# Reading a Nanobody Interface on an Endonuclease, Change by Change

The target here was an endonuclease from Candidatus Marinimicrobia, or possibly one domain of it. The binder was a nanobody. The site posed a mixed chemical problem. Part of it was greasy and aromatic, which favors burying nonpolar side chains. Part was the exposed backbone of a strand, which offers hydrogen bonds to a binder that can line up with it. Around these sat acidic and basic side chains close together, so a charge that suits one neighbor can offend the next. A binder had to satisfy all three.

Every structure and every verdict on binding below was computed from modeled complexes of the two proteins; nothing was measured.

Target sequence: MRDFQFMFTVYIIQSEEGYVYVGQTNDMDRRLREHNSGHSCWTKRGNNWVLLYQENYETRVGAVRRERYFKTGIGRKWIYEVVLKYGS

Starting nanobody sequence: QVQLVESGGGLVQAGGSLRLSCAASRSISSLNAVGWYRQAPGKQRELVADIYKRGGTNYADSVKGRFTIARDNAKNTAYLQMNSLKPEDTAVYYCNAVQRGRIATMLWGQGTQVTVSS

Computed backbone of the complex, before any changes:
């Protein structure tokens, strides 16, 4: 019941080449498969995308604000410091 | 799973100070980041301050020079020292942290109320 209230996911994925993408979806499994099948314009350049981080939001407004934050200079520093670390 | 418990909130007059604590149920040094967010009634939750595992800090513009974040790895606790408090600082303050794993995840405490009266 409580999980149903989190309808929007802000996520961070990384390709094997090191490309990083921040996105938003209501179905993370489907979206990751789309990235890995080349059906997304921004991520078709990368291969073998792996989910590194996700946050769930009850409102679209909250998710959009967080996605926007991750695309700022401070947000990119946060991703680098907190999420990206060669994955091991 | 790491649990976070906030304390130190309360009622204070404008210009006053409070020190919030966030106790972690296991080693805080294993967390990639620890931080504080706040949410006032009818508003979206906003970042106040965070501190990275490597020691870097980041503050919201509205609190720079007044608030200080620190962590004490020996006590598994993060602190937010809040000085020169304003009525606009009134909110529920949430400790949060990012736990390491194959997929990093954000963890939240239950919040502590801070009320600044004019």
């Amino acid at each position: 019941m409580r999980d149903f209230q989190f309808m929007f996911t802000v996520y961070i994925i990384q390709s094997e080449e090191g490309y990083v993408y921040v996105g938003q979806t209501n179905d993370m499994d489907r979206r990751l498969r789309e990235h890995n099948s080349g059906h997304s314009c921004w991520t078709k350049r990368g291969n073998n995308w792996v989910l590194l981080y996700q946050e769930n939001y009850e409102t679209r407004v909250g998710a959009v604000r967080r996605e926007r934050y991750f695309k700022t200079g401070i947000g990119r520093k946060w991703i680098y410091e907190v999420v990206l670390k060669y994955g091991s | 799973q790491v649990q976070l418990v906030e304390s130190g909130g309360g009622l204070v007059q404008a210009g006053g100070s409070l020190r919030l604590s966030c106790a972690a149920s296991r080693s805080i040094s294993s967390l990639n980041a620890v931080g504080w967010y706040r949410q006032a009634p009818g508003k979206q939750r906003e970042l106040v301050a965070d501190i990275y595992k490597r020691g870097g800090t980041n503050y919201a513009d509205s609190v720079k020079g007044r608030f200080t974040i620190a962590r004490d790895n020996a006590k598994n606790t993060a602190y937010l020292q809040m000085n020169s408090l304003k009525p606009e600082d009134t909110a529920v303050y949430y400790c949060n942290a990012v736990q390491r794993g194959r997929i990093a995840t954000m963890l939240w405490g239950q919040g502590t109320q801070v009320t600044v009266s004019s």

Numbering ran sequentially along each chain, not by an antibody scheme. On the target, L51, L52, Y53 and Q54 lay in a strand, W78, E81, V82 and K85 in helices, and Y86, G87 and S88 in a loop. In the starting model, the binder's CDR3 met the strand through I103 and A104, while its CDR2 met the helix through Y52 and R54. V98, also in CDR3, touched W78 and V82. This design was the first running best.

## R54N+I103V

R54, in CDR2, formed a salt bridge with the target's E81 but also sat near the like-charged K85. I103, in CDR3, rested against L51 and Y53. This mutant shortened both side chains and removed the charge at 54.

Model output for R54N+I103V: essentially unaltered binding to the target. The running best stayed as it was. V103 kept both of its predecessor's contacts, while N54 made only slight ones. Losing the attraction to E81 may have been offset by losing the repulsion from K85.

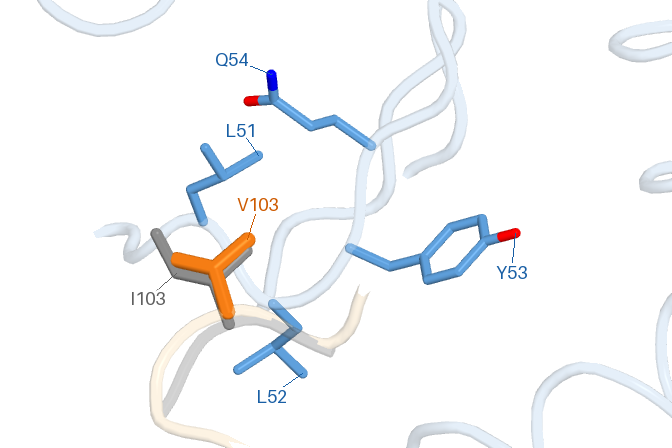
Close-up of I103V near target residues L51, L52, Y53 and Q54 (blue), with the old side chain in gray and the new one in orange. Each close-up shows one of several predicted models, with close polar atoms joined by dashes; the text goes by what most predictions agree on, which may be fewer bonds.

## Y52L

Y52, in CDR2, lay against the target's K77, W78, E81 and V82. The change to leucine kept a nonpolar side chain but took away the aromatic ring.

For the Y52L variant, the interface with the target was predicted to bind worse, so the change was dropped. The model did not place the complex with confidence, so there were no new contacts to read. A likely reason is that leucine covered less of this mixed surface than the larger ring had.

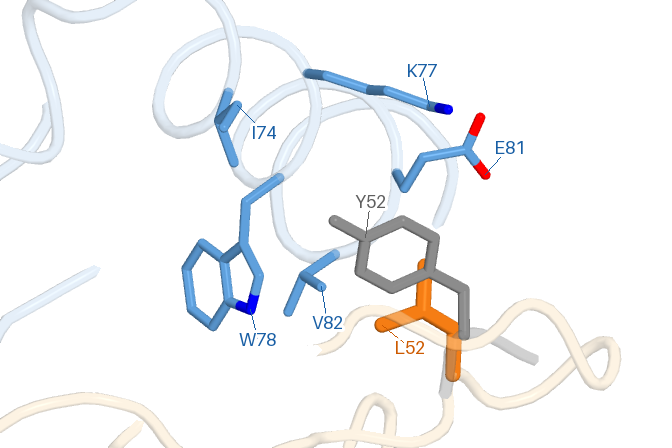
Close-up of Y52L with target residues I74, K77, W78, E81 and V82.

## N58D+A104P

N58, at the far end of CDR2, made only slight contact with the target's Y69 and I74. A104, in CDR3, paired backbone to backbone with L52 and touched Y53. This mutant put a negative charge at 58 and a proline at 104.

In this model, N58D+A104P appeared to leave the binder worse at binding the target. The running best was kept. Again the pose was too uncertain to interpret. Proline has less capacity for backbone hydrogen bonding than alanine, which may have mattered beside the strand, but the two changes came together and neither can be blamed alone.

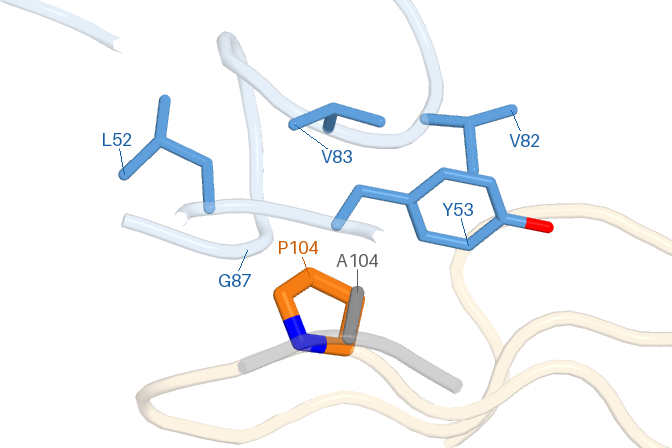
Close-up of A104P with target residues L52, Y53, V82, V83 and G87.

## Y52P+N58S

Here Y52, with its contacts to K77, W78, E81 and V82, became proline, and N58, a minor neighbor of Y69 and I74, became serine.

Model output for Y52P+N58S: impaired binding to the target. Neither change was carried forward. The complex was not confidently placed, so the contacts explain nothing directly. Both new side chains were smaller, and reduced coverage of the helix is a plausible cause, though the pair cannot be separated.

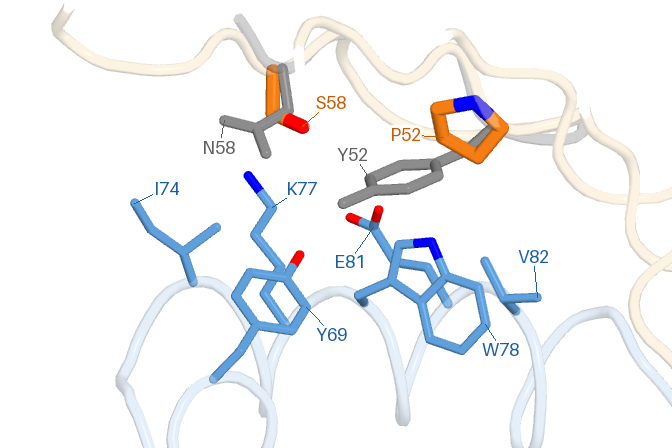
Close-up of Y52P and N58S with target residues Y69, I74, K77, W78, E81 and V82.

## Y52F

The same tyrosine, with the same four target neighbors, was then changed to phenylalanine. That kept the ring and removed only the hydroxyl.

For the Y52F variant, the interface with the target was predicted to bind no differently, and the running best did not change. The pose was uncertain, so caution is due. Still, the result suggests that the ring mattered more here than the hydroxyl, which had made no hydrogen bond to the target in the starting model.

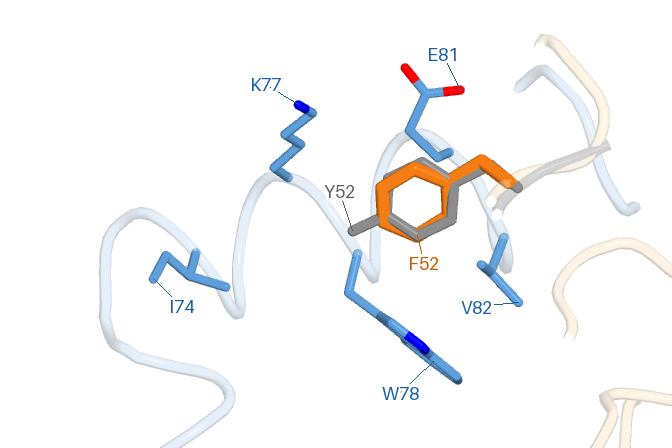
Close-up of Y52F with target residues I74, K77, W78, E81 and V82.

## V98S

V98, in CDR3, was a nonpolar side chain set against the target's W78 and V82. The change to serine made it smaller and polar.

In this model, V98S appeared to leave the binder worse at binding the target, and valine stayed. No reliable contacts could be read for S98. The probable reason is simple polarity: serine's hydroxyl is a poor partner for a tryptophan and a valine.

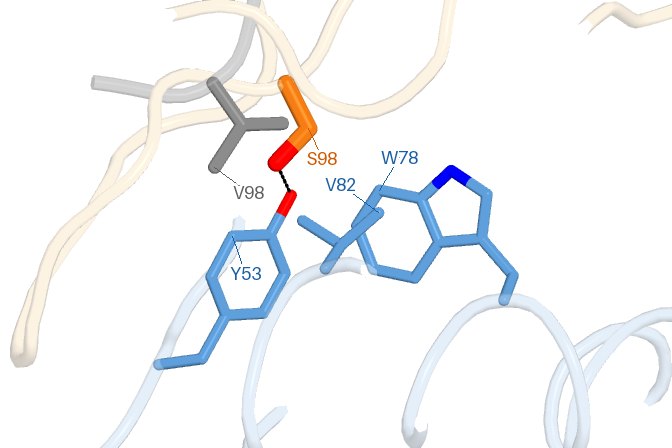
Close-up of V98S with target residues Y53, W78 and V82.

## I103P

I103 still touched L51 and Y53 in the running best. This mutant replaced it with proline, a compact nonpolar residue with a restricted backbone.

Model output for I103P: improved binding to the target. P103 became part of the running best. It now met L51, L52, Y53 and Q54, and its neighbor A104 gained a second backbone pairing, with Q54. V98 also reached Y53, although Y52 lost K77. The broader contact along the strand is the likeliest source of the gain.

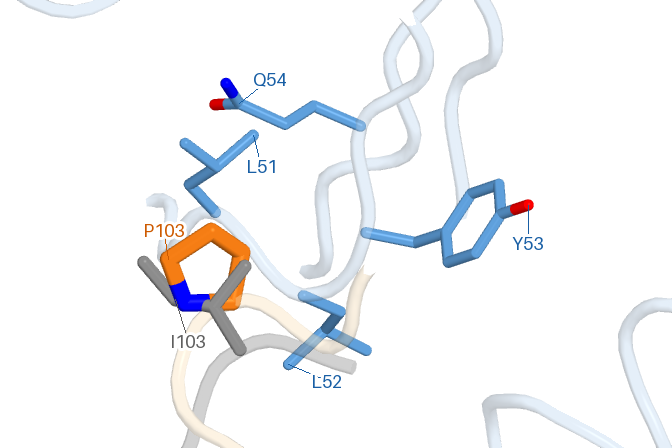
Close-up of I103P with target residues L51, L52, Y53 and Q54.

## Y52T

With P103 in place, Y52 touched the target's E81 and V82. Threonine is smaller, has no ring, and is polar.

For the Y52T variant, the interface with the target was predicted to bind worse, and the change was not kept. T52 did form a hydrogen bond to E81 and still touched V82, but P103 lost Q54 and K53 lost Y86. One new polar bond apparently did not make up for the lost bulk and the contacts given up nearby.

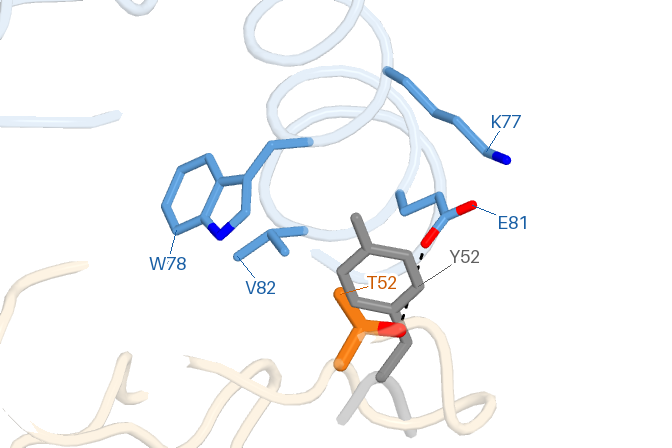
Close-up of Y52T with target residues K77, W78, E81 and V82.

## Y52F+R54W

Y52 again touched E81 and V82. R54 contacted K85 and Y86, with a hydrogen bond to Y86, despite sharing K85's positive charge. The mutant carried phenylalanine at 52 and tryptophan at 54.

In this model, Y52F+R54W appeared to leave the binder worse at binding the target. Both changes were set aside. F52 kept the tyrosine's contacts, and W54 kept the hydrogen bond to Y86 but lost K85. The bulk of tryptophan may have fitted poorly, but the contacts do not prove it, and the changes were not tested apart in this background.

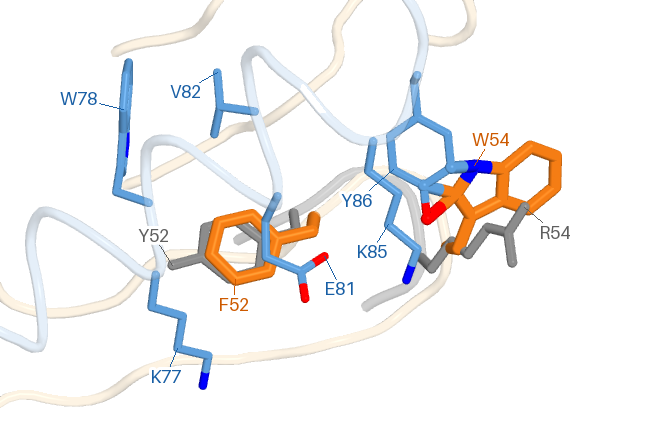
Close-up of Y52F and R54W with target residues K77, W78, E81, V82, K85 and Y86.

## R102F

R102, in CDR3, made only slight contact with the target's V50 and L51. Phenylalanine swapped its charge for an aromatic ring.

Model output for R102F: impaired binding to the target. Arginine remained. F102 made equally slight contact, now with L51 and L52. The contacts do not explain the loss.

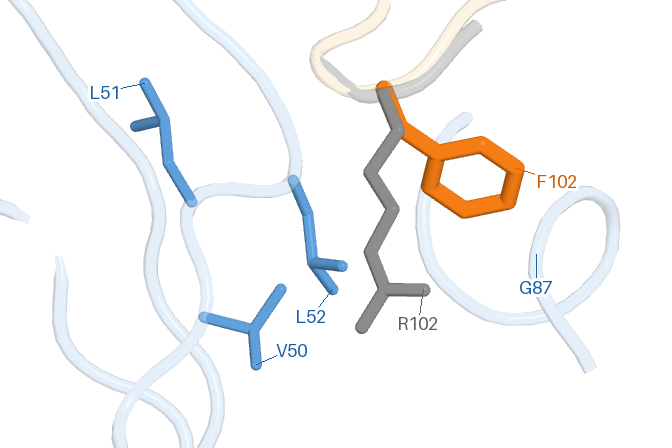
Close-up of R102F with target residues V50, L51, L52 and G87.

## Y52P+R102L

This mutant brought proline back at 52, in place of the tyrosine touching E81 and V82, and put leucine at 102, where arginine had brushed V50 and L51.

For the Y52P+R102L variant, the interface with the target was predicted to bind worse, leaving the running best in place. L102 settled against L52, but P52 had no lasting contact with the target, and the K53 and R54 contacts with Y86 and K85 disappeared. The emptied spot at 52 is a reasonable suspect, though R102L cannot be cleared.

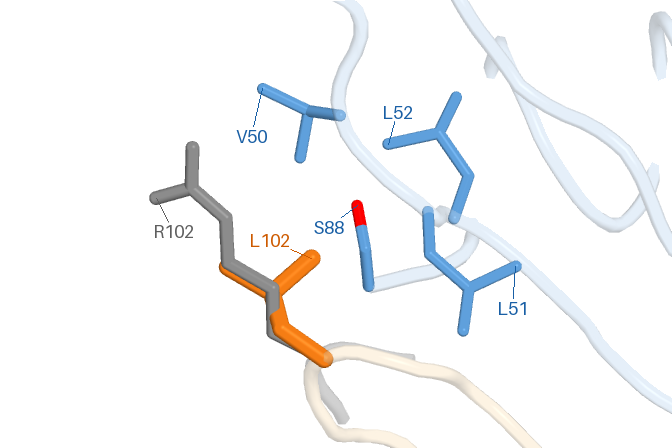
Close-up of R102L with target residues V50, L51, L52 and S88.

## P103L

P103 was touching L51, L52, Y53 and Q54. Leucine offered a larger, more flexible nonpolar side chain.

In this model, P103L appeared to leave the binder worse at binding the target, so proline held its place. L103 kept L51, L52 and Y53 but lost Q54, and N32 and K53 both lost Y86. Greasiness alone was evidently not enough; the narrower contact may account for the drop.

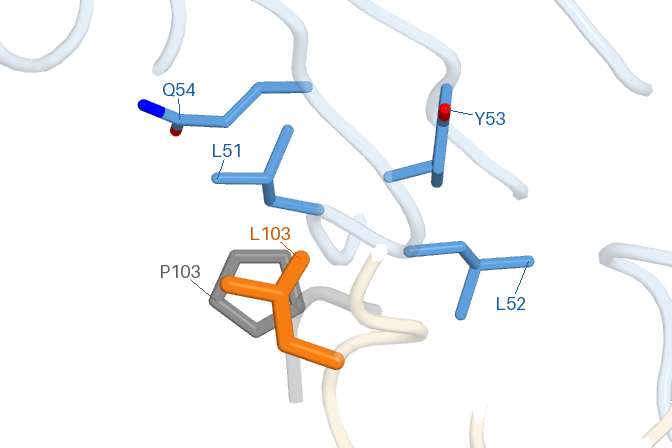
Close-up of P103L with target residues L51, L52, Y53 and Q54.

## G56I

G56, in CDR2, had no lasting contact with the target. Isoleucine gave this position a sizeable nonpolar side chain.

Model output for G56I: improved binding to the target. I56 joined P103 in the running best. It rested against E81, and R54 regained its salt bridge to E81 while losing its hydrogen bond to Y86. The added side chain probably helped by filling space that glycine had left empty.

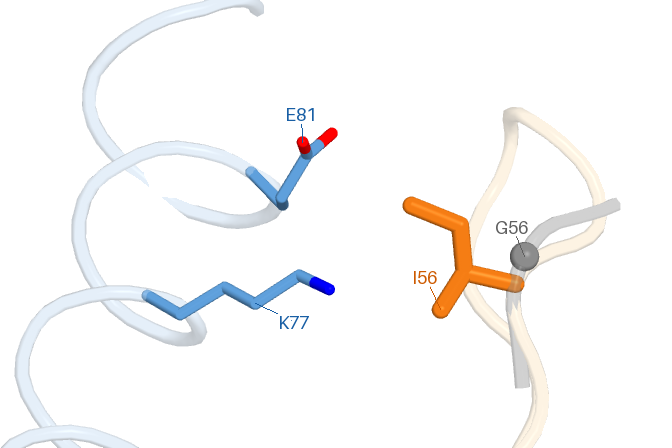
Close-up of G56I with target residues K77 and E81.

## D50E+Y52L

D50, in CDR2, barely reached the target's W78, while Y52 touched W78, E81 and V82. This mutant lengthened the acid by one carbon and returned leucine to position 52.

For the D50E+Y52L variant, the interface with the target was predicted to bind better, and both changes were carried forward. E50 made a hydrogen bond to W78, L52 kept E81 and V82, and A33 now touched W78. The longer acid may have reached what the shorter one could not. Leucine at 52 had scored poorly alone in the starting design, so its value may depend on its surroundings, and the credit here cannot be divided.

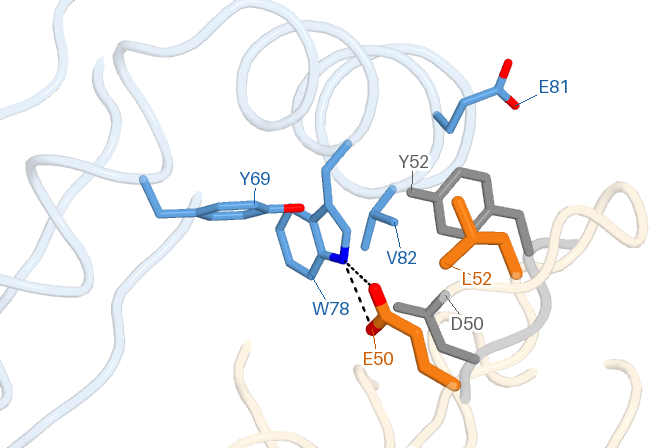
Close-up of D50E and Y52L with target residues Y69, W78, E81 and V82.

## I56G

I56 was touching E81. This mutant restored the original glycine within the new background.

In this model, I56G appeared to leave the binder worse at binding the target, and isoleucine stayed. G56 again had no lasting contact, and L52 lost V82. This fits the earlier reading that a side chain at 56 was useful.

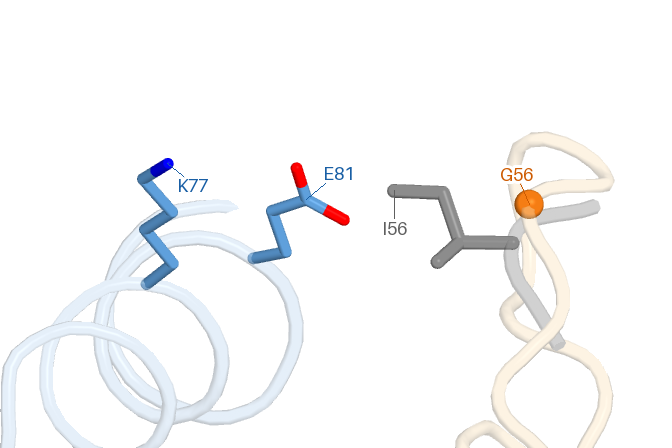
Close-up of I56G with target residues K77 and E81.

## A104I

A104 paired through its backbone with both L52 and Q54 and touched G87. Isoleucine left the backbone alone but added considerable bulk.

Model output for A104I: severely impaired binding to the target. Alanine was retained. I104 kept both backbone pairings and even added contacts with Y53 and V83, yet N32 shifted its hydrogen bond from the backbone of E81 to that of V82, and A33 lost W78. The larger side chain probably disturbed a close fit.

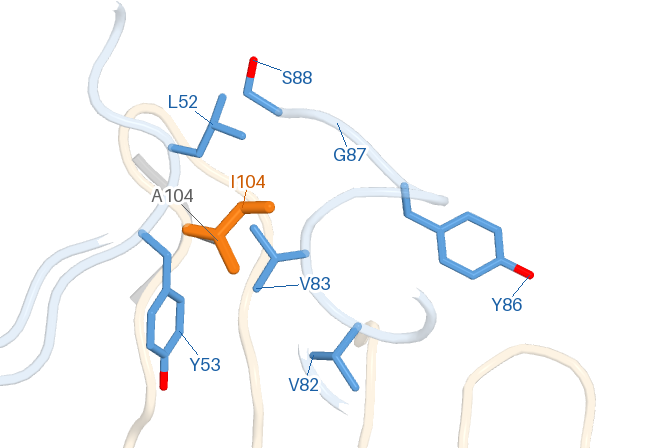
Close-up of A104I with target residues L52, Y53, V82, V83, Y86, G87 and S88.

## A104M

The same alanine, with the same partners, was next changed to methionine, which is long and flexible.

For the A104M variant, the interface with the target was predicted to bind worse, though not as drastically as with isoleucine. The running best stood. M104 also kept the backbone pairings and gained Y53 and V83, while A33 lost W78 and R100 lost G87. Once more, size seems the likely problem.

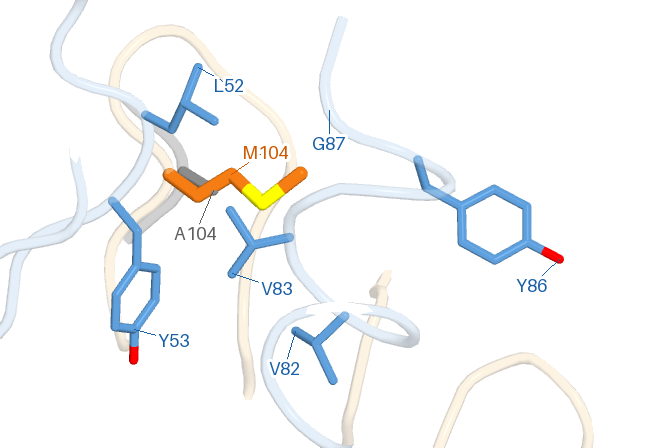
Close-up of A104M with target residues L52, Y53, V82, V83, Y86 and G87.

## P103F

P103 still spanned L51, L52, Y53 and Q54. Phenylalanine put a large aromatic ring there.

In this model, P103F appeared to leave the binder far worse at binding the target, and proline was kept. The complex was not placed with confidence, so no contacts can be cited. The ring may simply have been too big for the space.

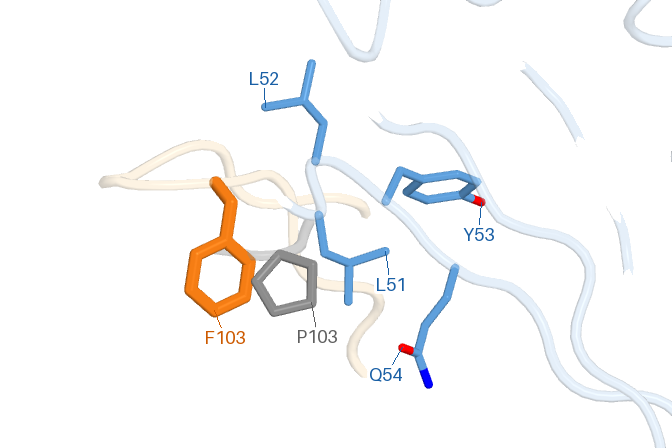
Close-up of P103F with target residues L51, L52, Y53 and Q54.

## N32K

N32, in CDR1, used its side chain to hydrogen bond to the backbone of E81 and also touched V82. Lysine made it longer and positively charged.

Model output for N32K: greatly impaired binding to the target. Asparagine stayed. K32 reached the backbones of V82 and G87, but A33 lost W78 and R100 lost G87. Those losses, or a new positive charge in a region that already held K85, may have outweighed the added bond.

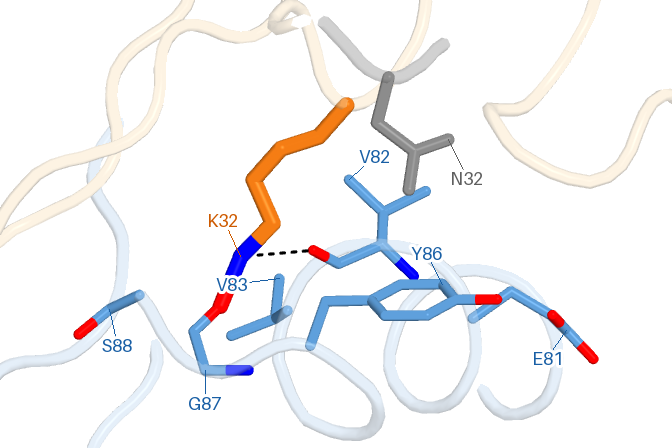
Close-up of N32K with target residues E81, V82, V83, Y86, G87 and S88.

## The final design

The overall best was therefore the starting nanobody carrying D50E, Y52L, G56I and I103P. It was predicted to bind far better than the start, with moderate confidence in the modeled interface.

Final nanobody sequence: QVQLVESGGGLVQAGGSLRLSCAASRSISSLNAVGWYRQAPGKQRELVAEILKRGITNYADSVKGRFTIARDNAKNTAYLQMNSLKPEDTAVYYCNAVQRGRPATMLWGQGTQVTVSS

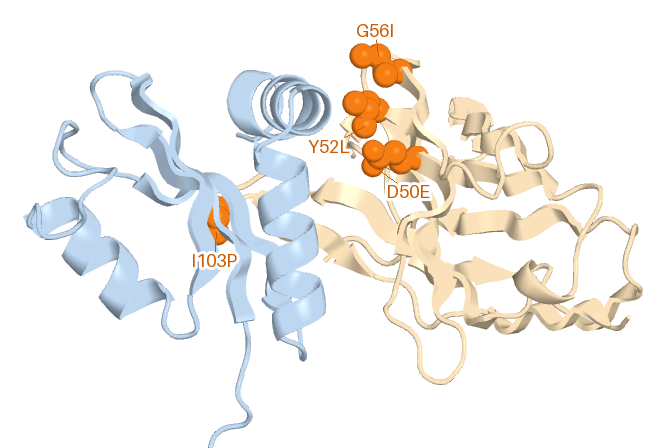
The whole final complex, with the target in pale blue, the binder in pale orange, and the side chains that differ from the start as orange spheres.

## What this target wants from a binder

The predictions favor a CDR3 that lies snugly along the strand. Position 103 did best with proline; isoleucine and leucine were weaker, and phenylalanine was much weaker. Valine matched isoleucine, but only alongside R54N. Position 104 wants to stay small, as alanine, with its backbone free to pair with L52 and Q54. Larger side chains there gained contacts and still lost predicted affinity, a reminder that more contact is not always better. Position 98 wants a nonpolar side chain against W78 and V82, and serine was a poor substitute.

Against the helix, position 56 favors isoleucine over glycine, a preference seen in both directions. Position 52 wants a nonpolar side chain with some bulk: tyrosine and phenylalanine were equivalent at the start, threonine was worse, and proline was worse in both pairings. Leucine there was favored only together with glutamate at 50, whose hydrogen bond to W78 looks useful but was never isolated.

At position 32, the predictions favor a neutral asparagine over lysine. Arginine at 102 is best left alone, since phenylalanine hurt for reasons the contacts do not show. Arginine at 54 has E81 to attract it and K85 to repel it, and its changes came only in pairs, so its worth remains open, as does that of N58.